The surface covered by the starting nanobody was a methionine-rich, mostly helical patch, with some adjoining loop residues, on subunit IIA of a PTS fructose transporter from Coriobacteriales. Every structure and binding effect described here was computed, not measured.

Target sequence: MRYLVMVSHGTLAPGLHSVLKMLGNDAPNILSTSLVDGMGADEYVENVKAMLAPVTADDEVVLLGDILGGSPLTNAMNTLAEKGLLAHTIAFGGMNLPMAMTAMMGLATMDLDSLRQMMLQEGKNGMSELVVPTDDADDEDDDI

Starting nanobody: EVQLVESGGGLVQAGGSLRLSCVASGITDGLKIMAWYRQPPGNERDWVATIGIDMALYADSVKGRFTVSRDNAKNTLYLQMNSLEPEDTATYYCWDEKREIWGQGTLVTVSS

Residues were numbered sequentially along each chain, not by an antibody scheme. At the outset, binder I33, T50, M55 and L57 gathered around target M105, and framework W47 lay against target T109 and M110. Binder K32, I53, E97 and K98 met the target stretch from M22 to N25. This nanobody served as the first working design.

Design 1 carried G52L+I53P+Y58H in CDR2. Binder I53 had rested on target L23, while G52 and Y58 had only grazed target M105 and M118, respectively. Under these edits, predicted affinity moved sharply downward. No reliable binding pose emerged. Proline may have distorted the loop, or leucine crowded it, but their effects could not be separated.

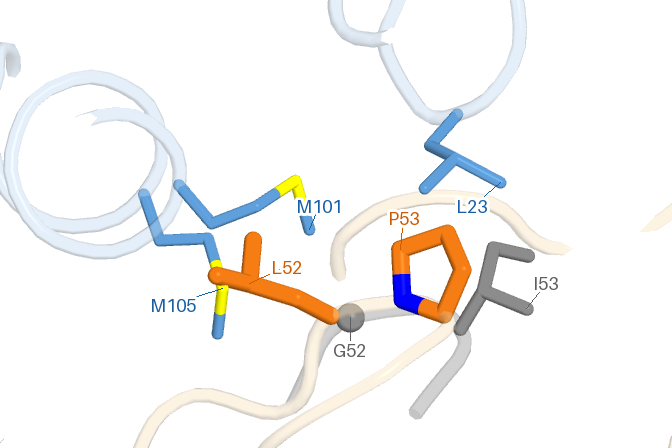
G52L and I53P overlaid on the earlier pose, with old side chains gray, new ones orange, and target L23, M101 and M105 blue. Dashes in these pictures mark polar contacts in a single prediction; some don't hold up in repeat predictions, and the text doesn't count them.

Design 2, T50E+I51L+G52N, changed a threonine that sat against target M105 and two neighbors that brushed it. It seemed that this set, placed in the working design, was very unfavorable to predicted binding. The complex could not be modelled with confidence. A carboxylate facing a nonpolar surface and the loss of glycine's flexibility were both plausible costs.

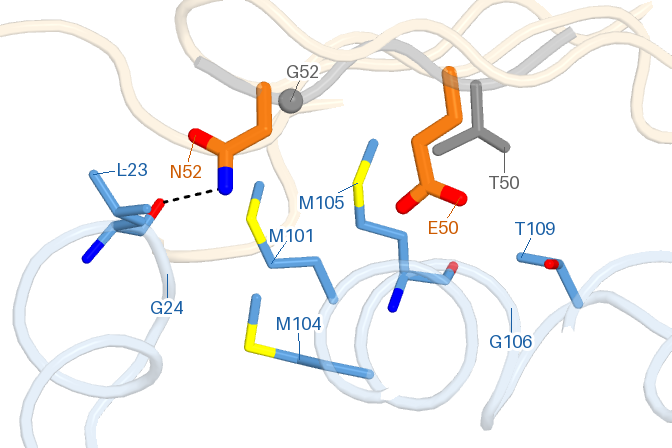
T50E and G52N, with target residues including L23, M101, M105 and T109.

Design 3 made A56S at a CDR2 position in marginal contact with target M105. Within the binder, the change increased predicted affinity, and it entered the working design. Serine touched M105 just as lightly, but framework Y37 and CDR3 W95 now met target T109. A small adjustment in how the binder sat may have mattered more than the hydroxyl's own contacts.

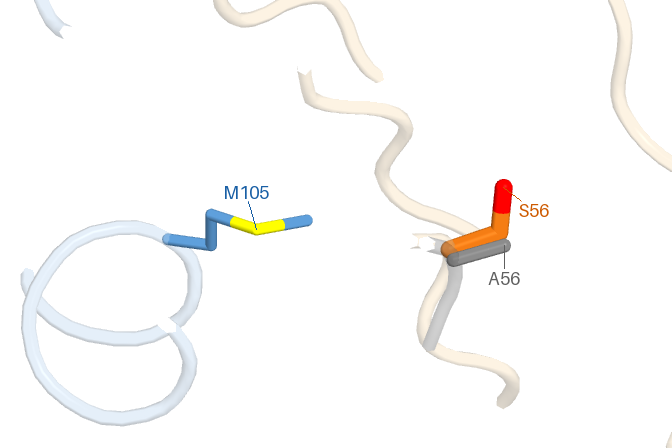
A56S beside target M105.

Design 4 made K32Y in CDR1, where lysine had lain against target G24 and hydrogen-bonded to the backbone of M22 and G24. Under K32Y, computed affinity fell steeply. Tyrosine kept the G24 contact but neither hydrogen bond. Binder E97 also lost its bond to target N25, and W95 left target A108 and T109. A rigid ring probably could not replace a flexible, positive donor suited to backbone carbonyls.

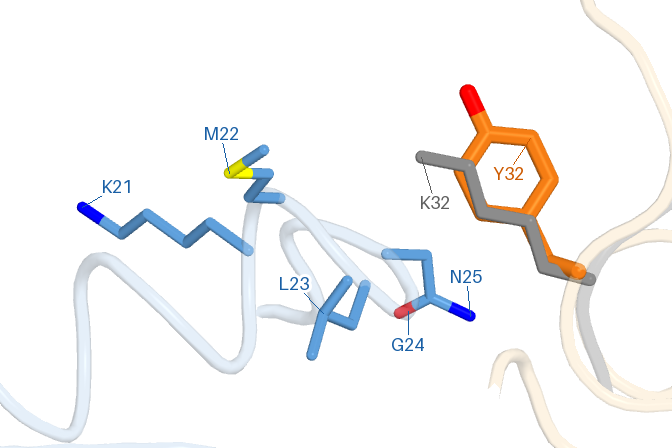
K32Y with the target stretch from K21 to N25.

Design 5 combined G30N+M34A+E100D, at CDR1 and CDR3 positions that had made no persistent contact with the target. In the working design, the combination appeared favorable to predicted binding, and all three edits were kept. The new residues formed no lasting contacts either, so the interface did not explain the gain.

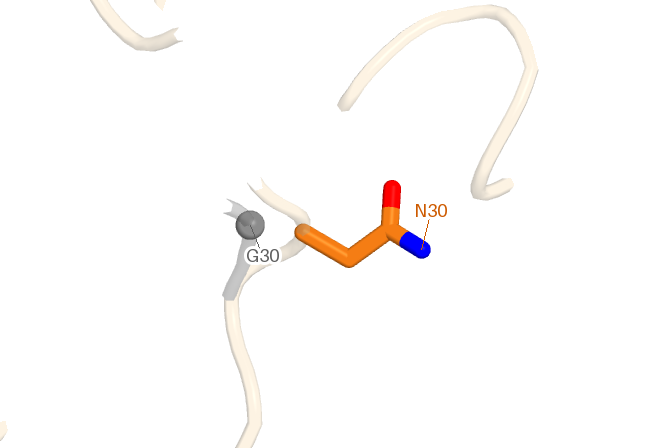
G30N, with no target residue near enough to be drawn.

Design 6 introduced T50V+M55R in CDR2. Both old residues had touched target M105, and M55 had also reached target M101 and E122. The pair increased the binder's modelled affinity and was carried forward. V50 contacted target M105 and T109, R55 lay along P98 and M105 and formed a salt bridge with E122, and binder L57 gained target M110. Valine likely suited the nonpolar patch, while arginine offered both a greasy stem and a complementary charge. Neither edit was tested alone.

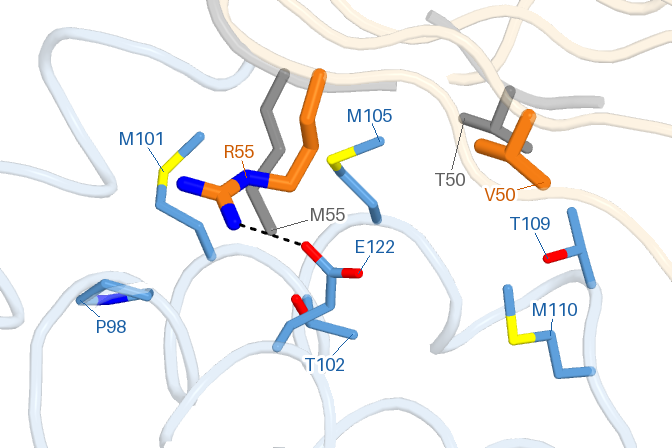
M55R and T50V, with target residues including P98, M105, T109 and E122.

Design 7, Y58F, removed the hydroxyl from a CDR2 residue that skimmed target M118. Under this edit, expected affinity hardly moved, and the working design retained Y58. Phenylalanine made the same faint contact, suggesting that the hydroxyl contributed little.

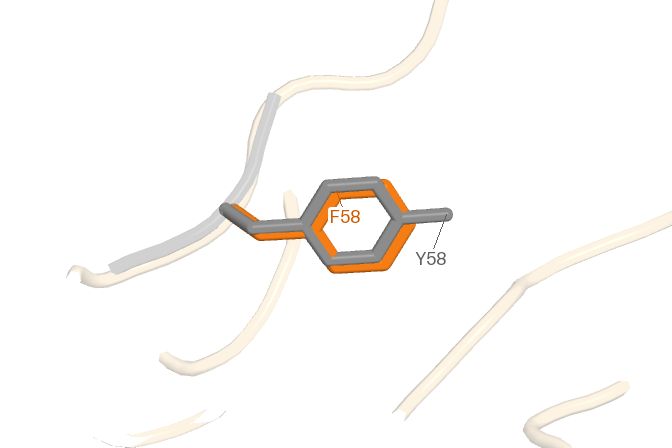
Y58F, with no target residue within drawing distance.

Design 8 carried V50Y+D54W+E97L. Binder V50 had sat on target M105 and T109, D54 had grazed M101, and E97 in CDR3 had hydrogen-bonded to N25. Together the edits seemed strongly unfavorable to predicted binding. No dependable pose remained to inspect. The large rings may not have fitted, and a leucine side chain could not supply a hydrogen bond.

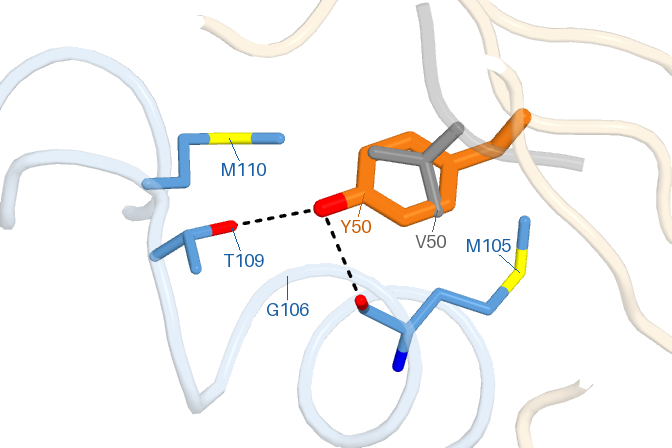
V50Y with target M105, G106, T109 and M110.

Design 9, I33Y+I53F+W95I, spanned all three CDRs. Binder I33 had contacted target M104 and M105, I53 had met L23, and W95 had covered A108 and T109. These changes greatly decreased computed affinity. The new aromatics kept their predecessors' partners and Y33 added target G24, but I95 made no steady contact and the pose shifted. Binder K32 lost its hold on target M22 and G24, and binder D60 approached the like-charged target D111. New hydrogen bonds from binder E97 and K98 to target N25 and G24 apparently could not compensate.

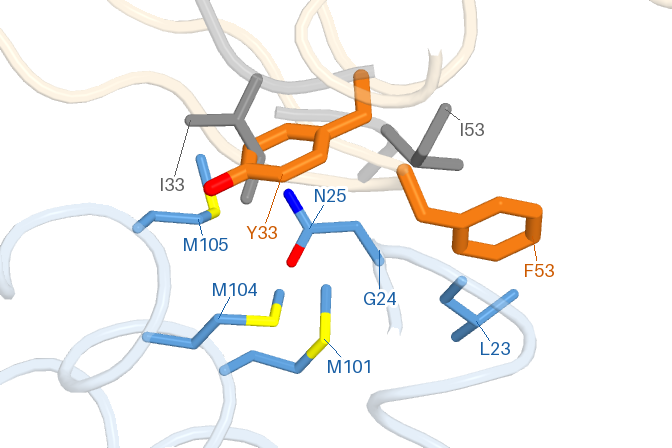
I33Y and I53F, with target residues including L23, G24, M104 and M105.

Design 10 paired G52V+R55S, replacing the glycine near target M105 and the arginine that touched P98 and M105 and bridged to E122. Under the pair, predicted affinity dropped far below that of the working design. The binder could not be placed reliably. Serine had neither the reach nor the charge for the salt bridge, though valine could also have been responsible.

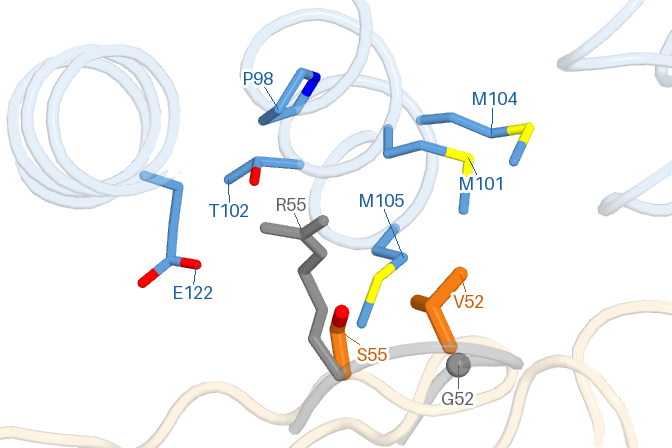
R55S and G52V overlaid on the earlier pose, with target residues including P98, M105 and E122.

Design 11 made K32R, at the lysine bonded to the backbone of target M22 and G24. The edit seemed essentially inconsequential for modelled binding, and K32 stayed. Arginine reproduced the hydrogen bonds and the G24 contact. Set beside K32Y, this suggested that the site suited a long, positive donor of either kind.

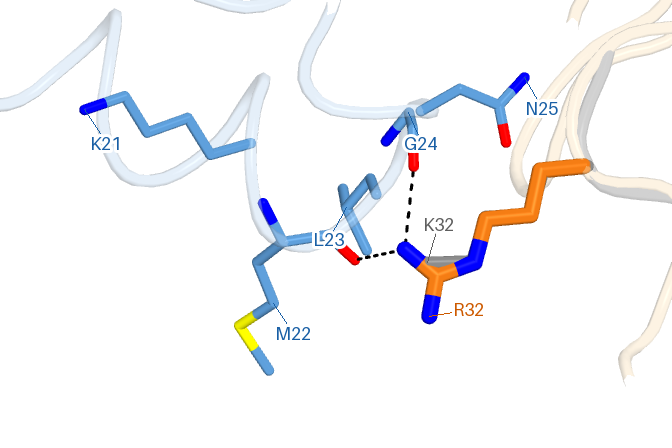
K32R with target K21, M22, L23, G24 and N25.

Design 12 made G52V alone, where glycine had only just reached target M105. Within the binder, this change sharply decreased predicted affinity. Valine pressed against target L23 and M105, binder I33 traded target M105 for G24, and R55 gained contact with M101 and a hydrogen bond to T102. Added contacts therefore did not mean a better fit. A side chain here probably disturbed the loop or its neighbors, consistent with the earlier designs that replaced G52.

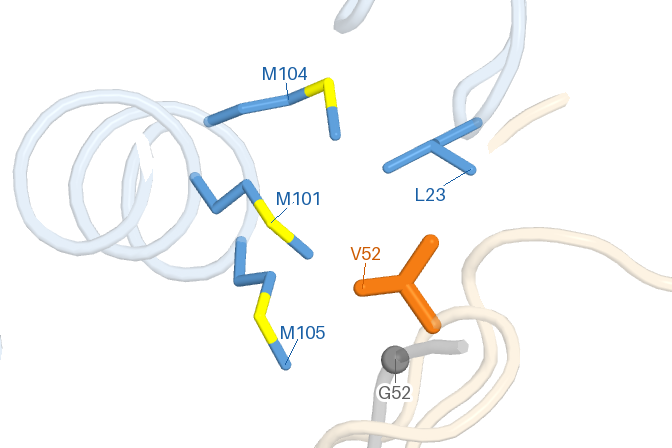
G52V with target L23, M101, M104 and M105.

Design 13 carried G52P+R55K+Y58D. Binder G52 and Y58 had lightly touched target M105 and M118, and R55 had paired with E122. Under these edits, computed affinity moved far downward, and no trustworthy pose was found. Lysine preserved the positive charge, and losing G52 again offered a likely explanation, although the other edits could have contributed.

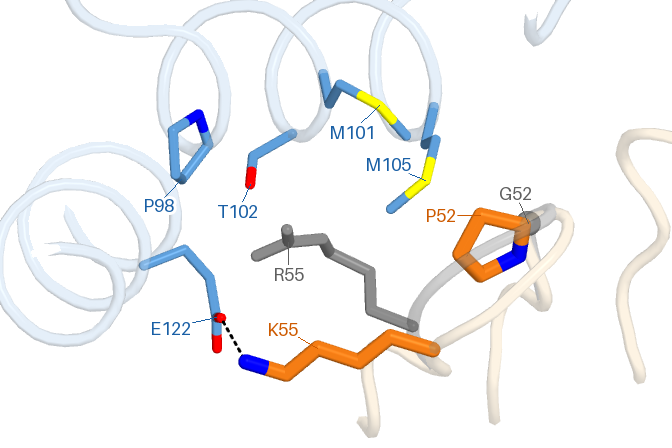
R55K and G52P, with target residues including P98, M105 and E122.

Design 14 made I51M+L57D in CDR2. Binder I51 had brushed target M105, whereas L57 had nestled among M105, M110, M118 and E122. Placed in the working design, the pair appeared highly unfavorable to predicted binding. M51 behaved much like isoleucine, but D57 kept only its M118 packing and brought negative charge close to target E122. Binder R55 left target P98 for new contacts with T102 and E122. Lost hydrophobic contact and charge repulsion at position 57 were the likeliest causes.

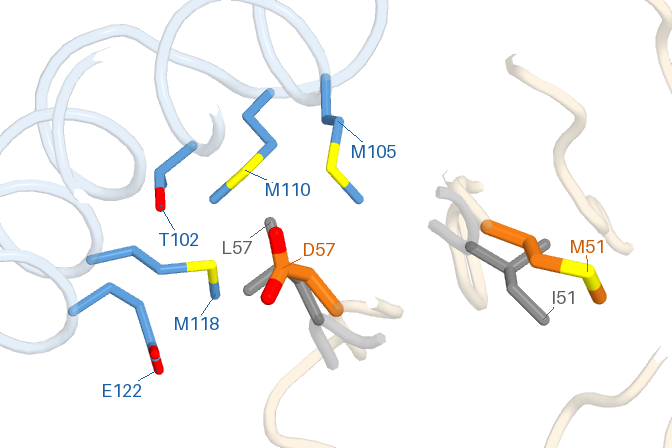
L57D and I51M with target T102, M105, M110, M118 and E122.

Design 15 combined N30S+V50T+R55M. Binder N30 had lacked a steady partner, V50 had touched target M105 and T109, and R55 had engaged P98, M105 and E122. The changes decreased the binder's expected affinity. T50 and M55 resumed their original contacts, without T109 or the salt bridge, while binder I33 lost target M105 and L57 lost M110. This supported the reading of design 6, though N30S made it an imperfect reversal.

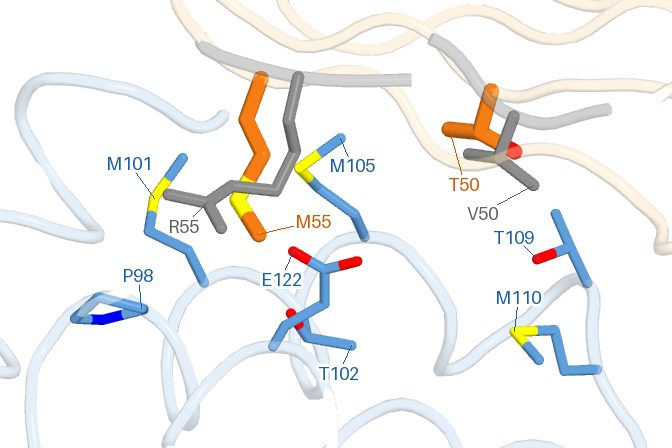
R55M and V50T, with target residues including M101, M105, T109 and E122.

Design 16 carried I33V+L57G+K98R. Binder I33 had leaned on target M104 and M105, L57 on the methionine cluster and E122, and K98 on N25. Under this set, predicted affinity fell a long way, and the binding pose was uncertain. Trimming two hydrophobic side chains, particularly the whole of leucine's, plausibly removed much of the grip around target M105.

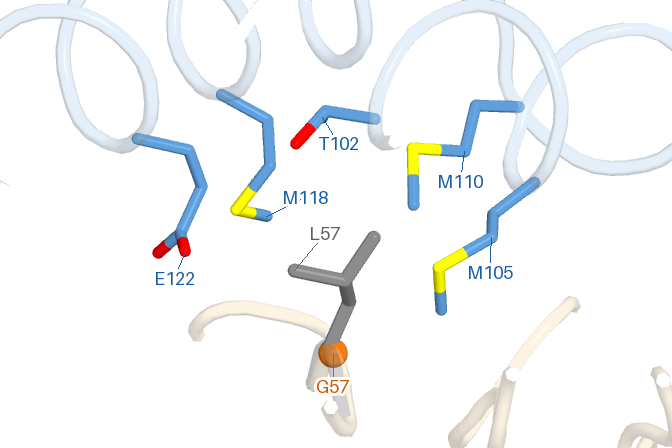
L57G overlaid on the earlier pose, with target T102, M105, M110, M118 and E122.

Design 17 made W95A in CDR3, where tryptophan had lain over target A108 and T109. The edit seemed very unfavorable to computed binding. Alanine held no lasting contact, and a new hydrogen bond from binder Y37 to target T109 did not make up the difference. The broad indole was probably needed to reach this end of the helix, as the lost contacts of I95 had also suggested.

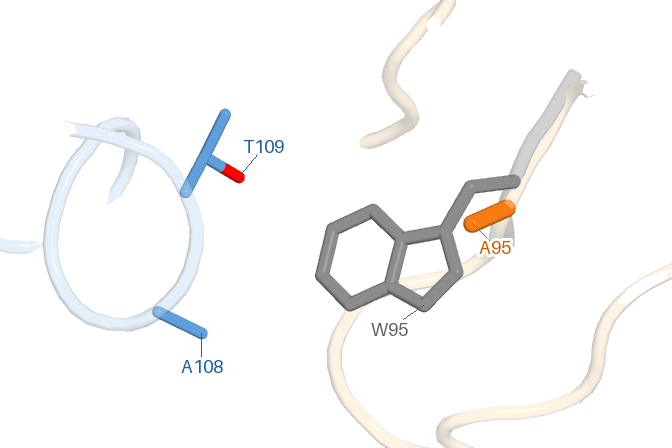
W95A with target A108 and T109.

The best overall was design 6, which carried G30N+M34A+T50V+M55R+A56S+E100D relative to the start. It was predicted to bind far better than the starting nanobody, and its interface was modelled with confidence.

Final sequence: EVQLVESGGGLVQAGGSLRLSCVASGITDNLKIAAWYRQPPGNERDWVAVIGIDRSLYADSVKGRFTVSRDNAKNTLYLQMNSLEPEDTATYYCWDEKRDIWGQGTLVTVSS

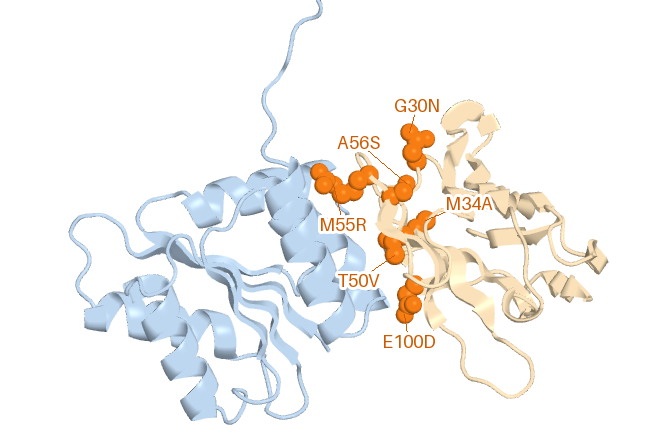
The whole final complex, with the target pale blue, the binder pale orange, and side chains that differ from the start as orange spheres.

On this target, the predictions favored aliphatic side chains around M105 and the neighboring nonpolar surface, supplied by binder I33, V50, I53 and L57. They favored a large aromatic at binder position 95 over target A108 and T109, with Y37 and W47 alongside. The preferred polar contacts came from lysine or arginine at 32, bonded to the backbone of target M22 and G24, and from arginine at 55, paired with target E122 and favored together with V50. Binder E97 and K98 met target N25, though neither was varied alone.

Serine was preferred at 56, the N30, A34 and D100 set helped for no visible reason, and position 58 accepted tyrosine or phenylalanine. The predictions argued against replacing G52, putting tyrosine at 32 or shrinking W95. On the weaker evidence of combined edits, they also disfavored an acidic or bulky residue at 50, aromatics at 33 and 53, and aspartate or glycine in place of L57.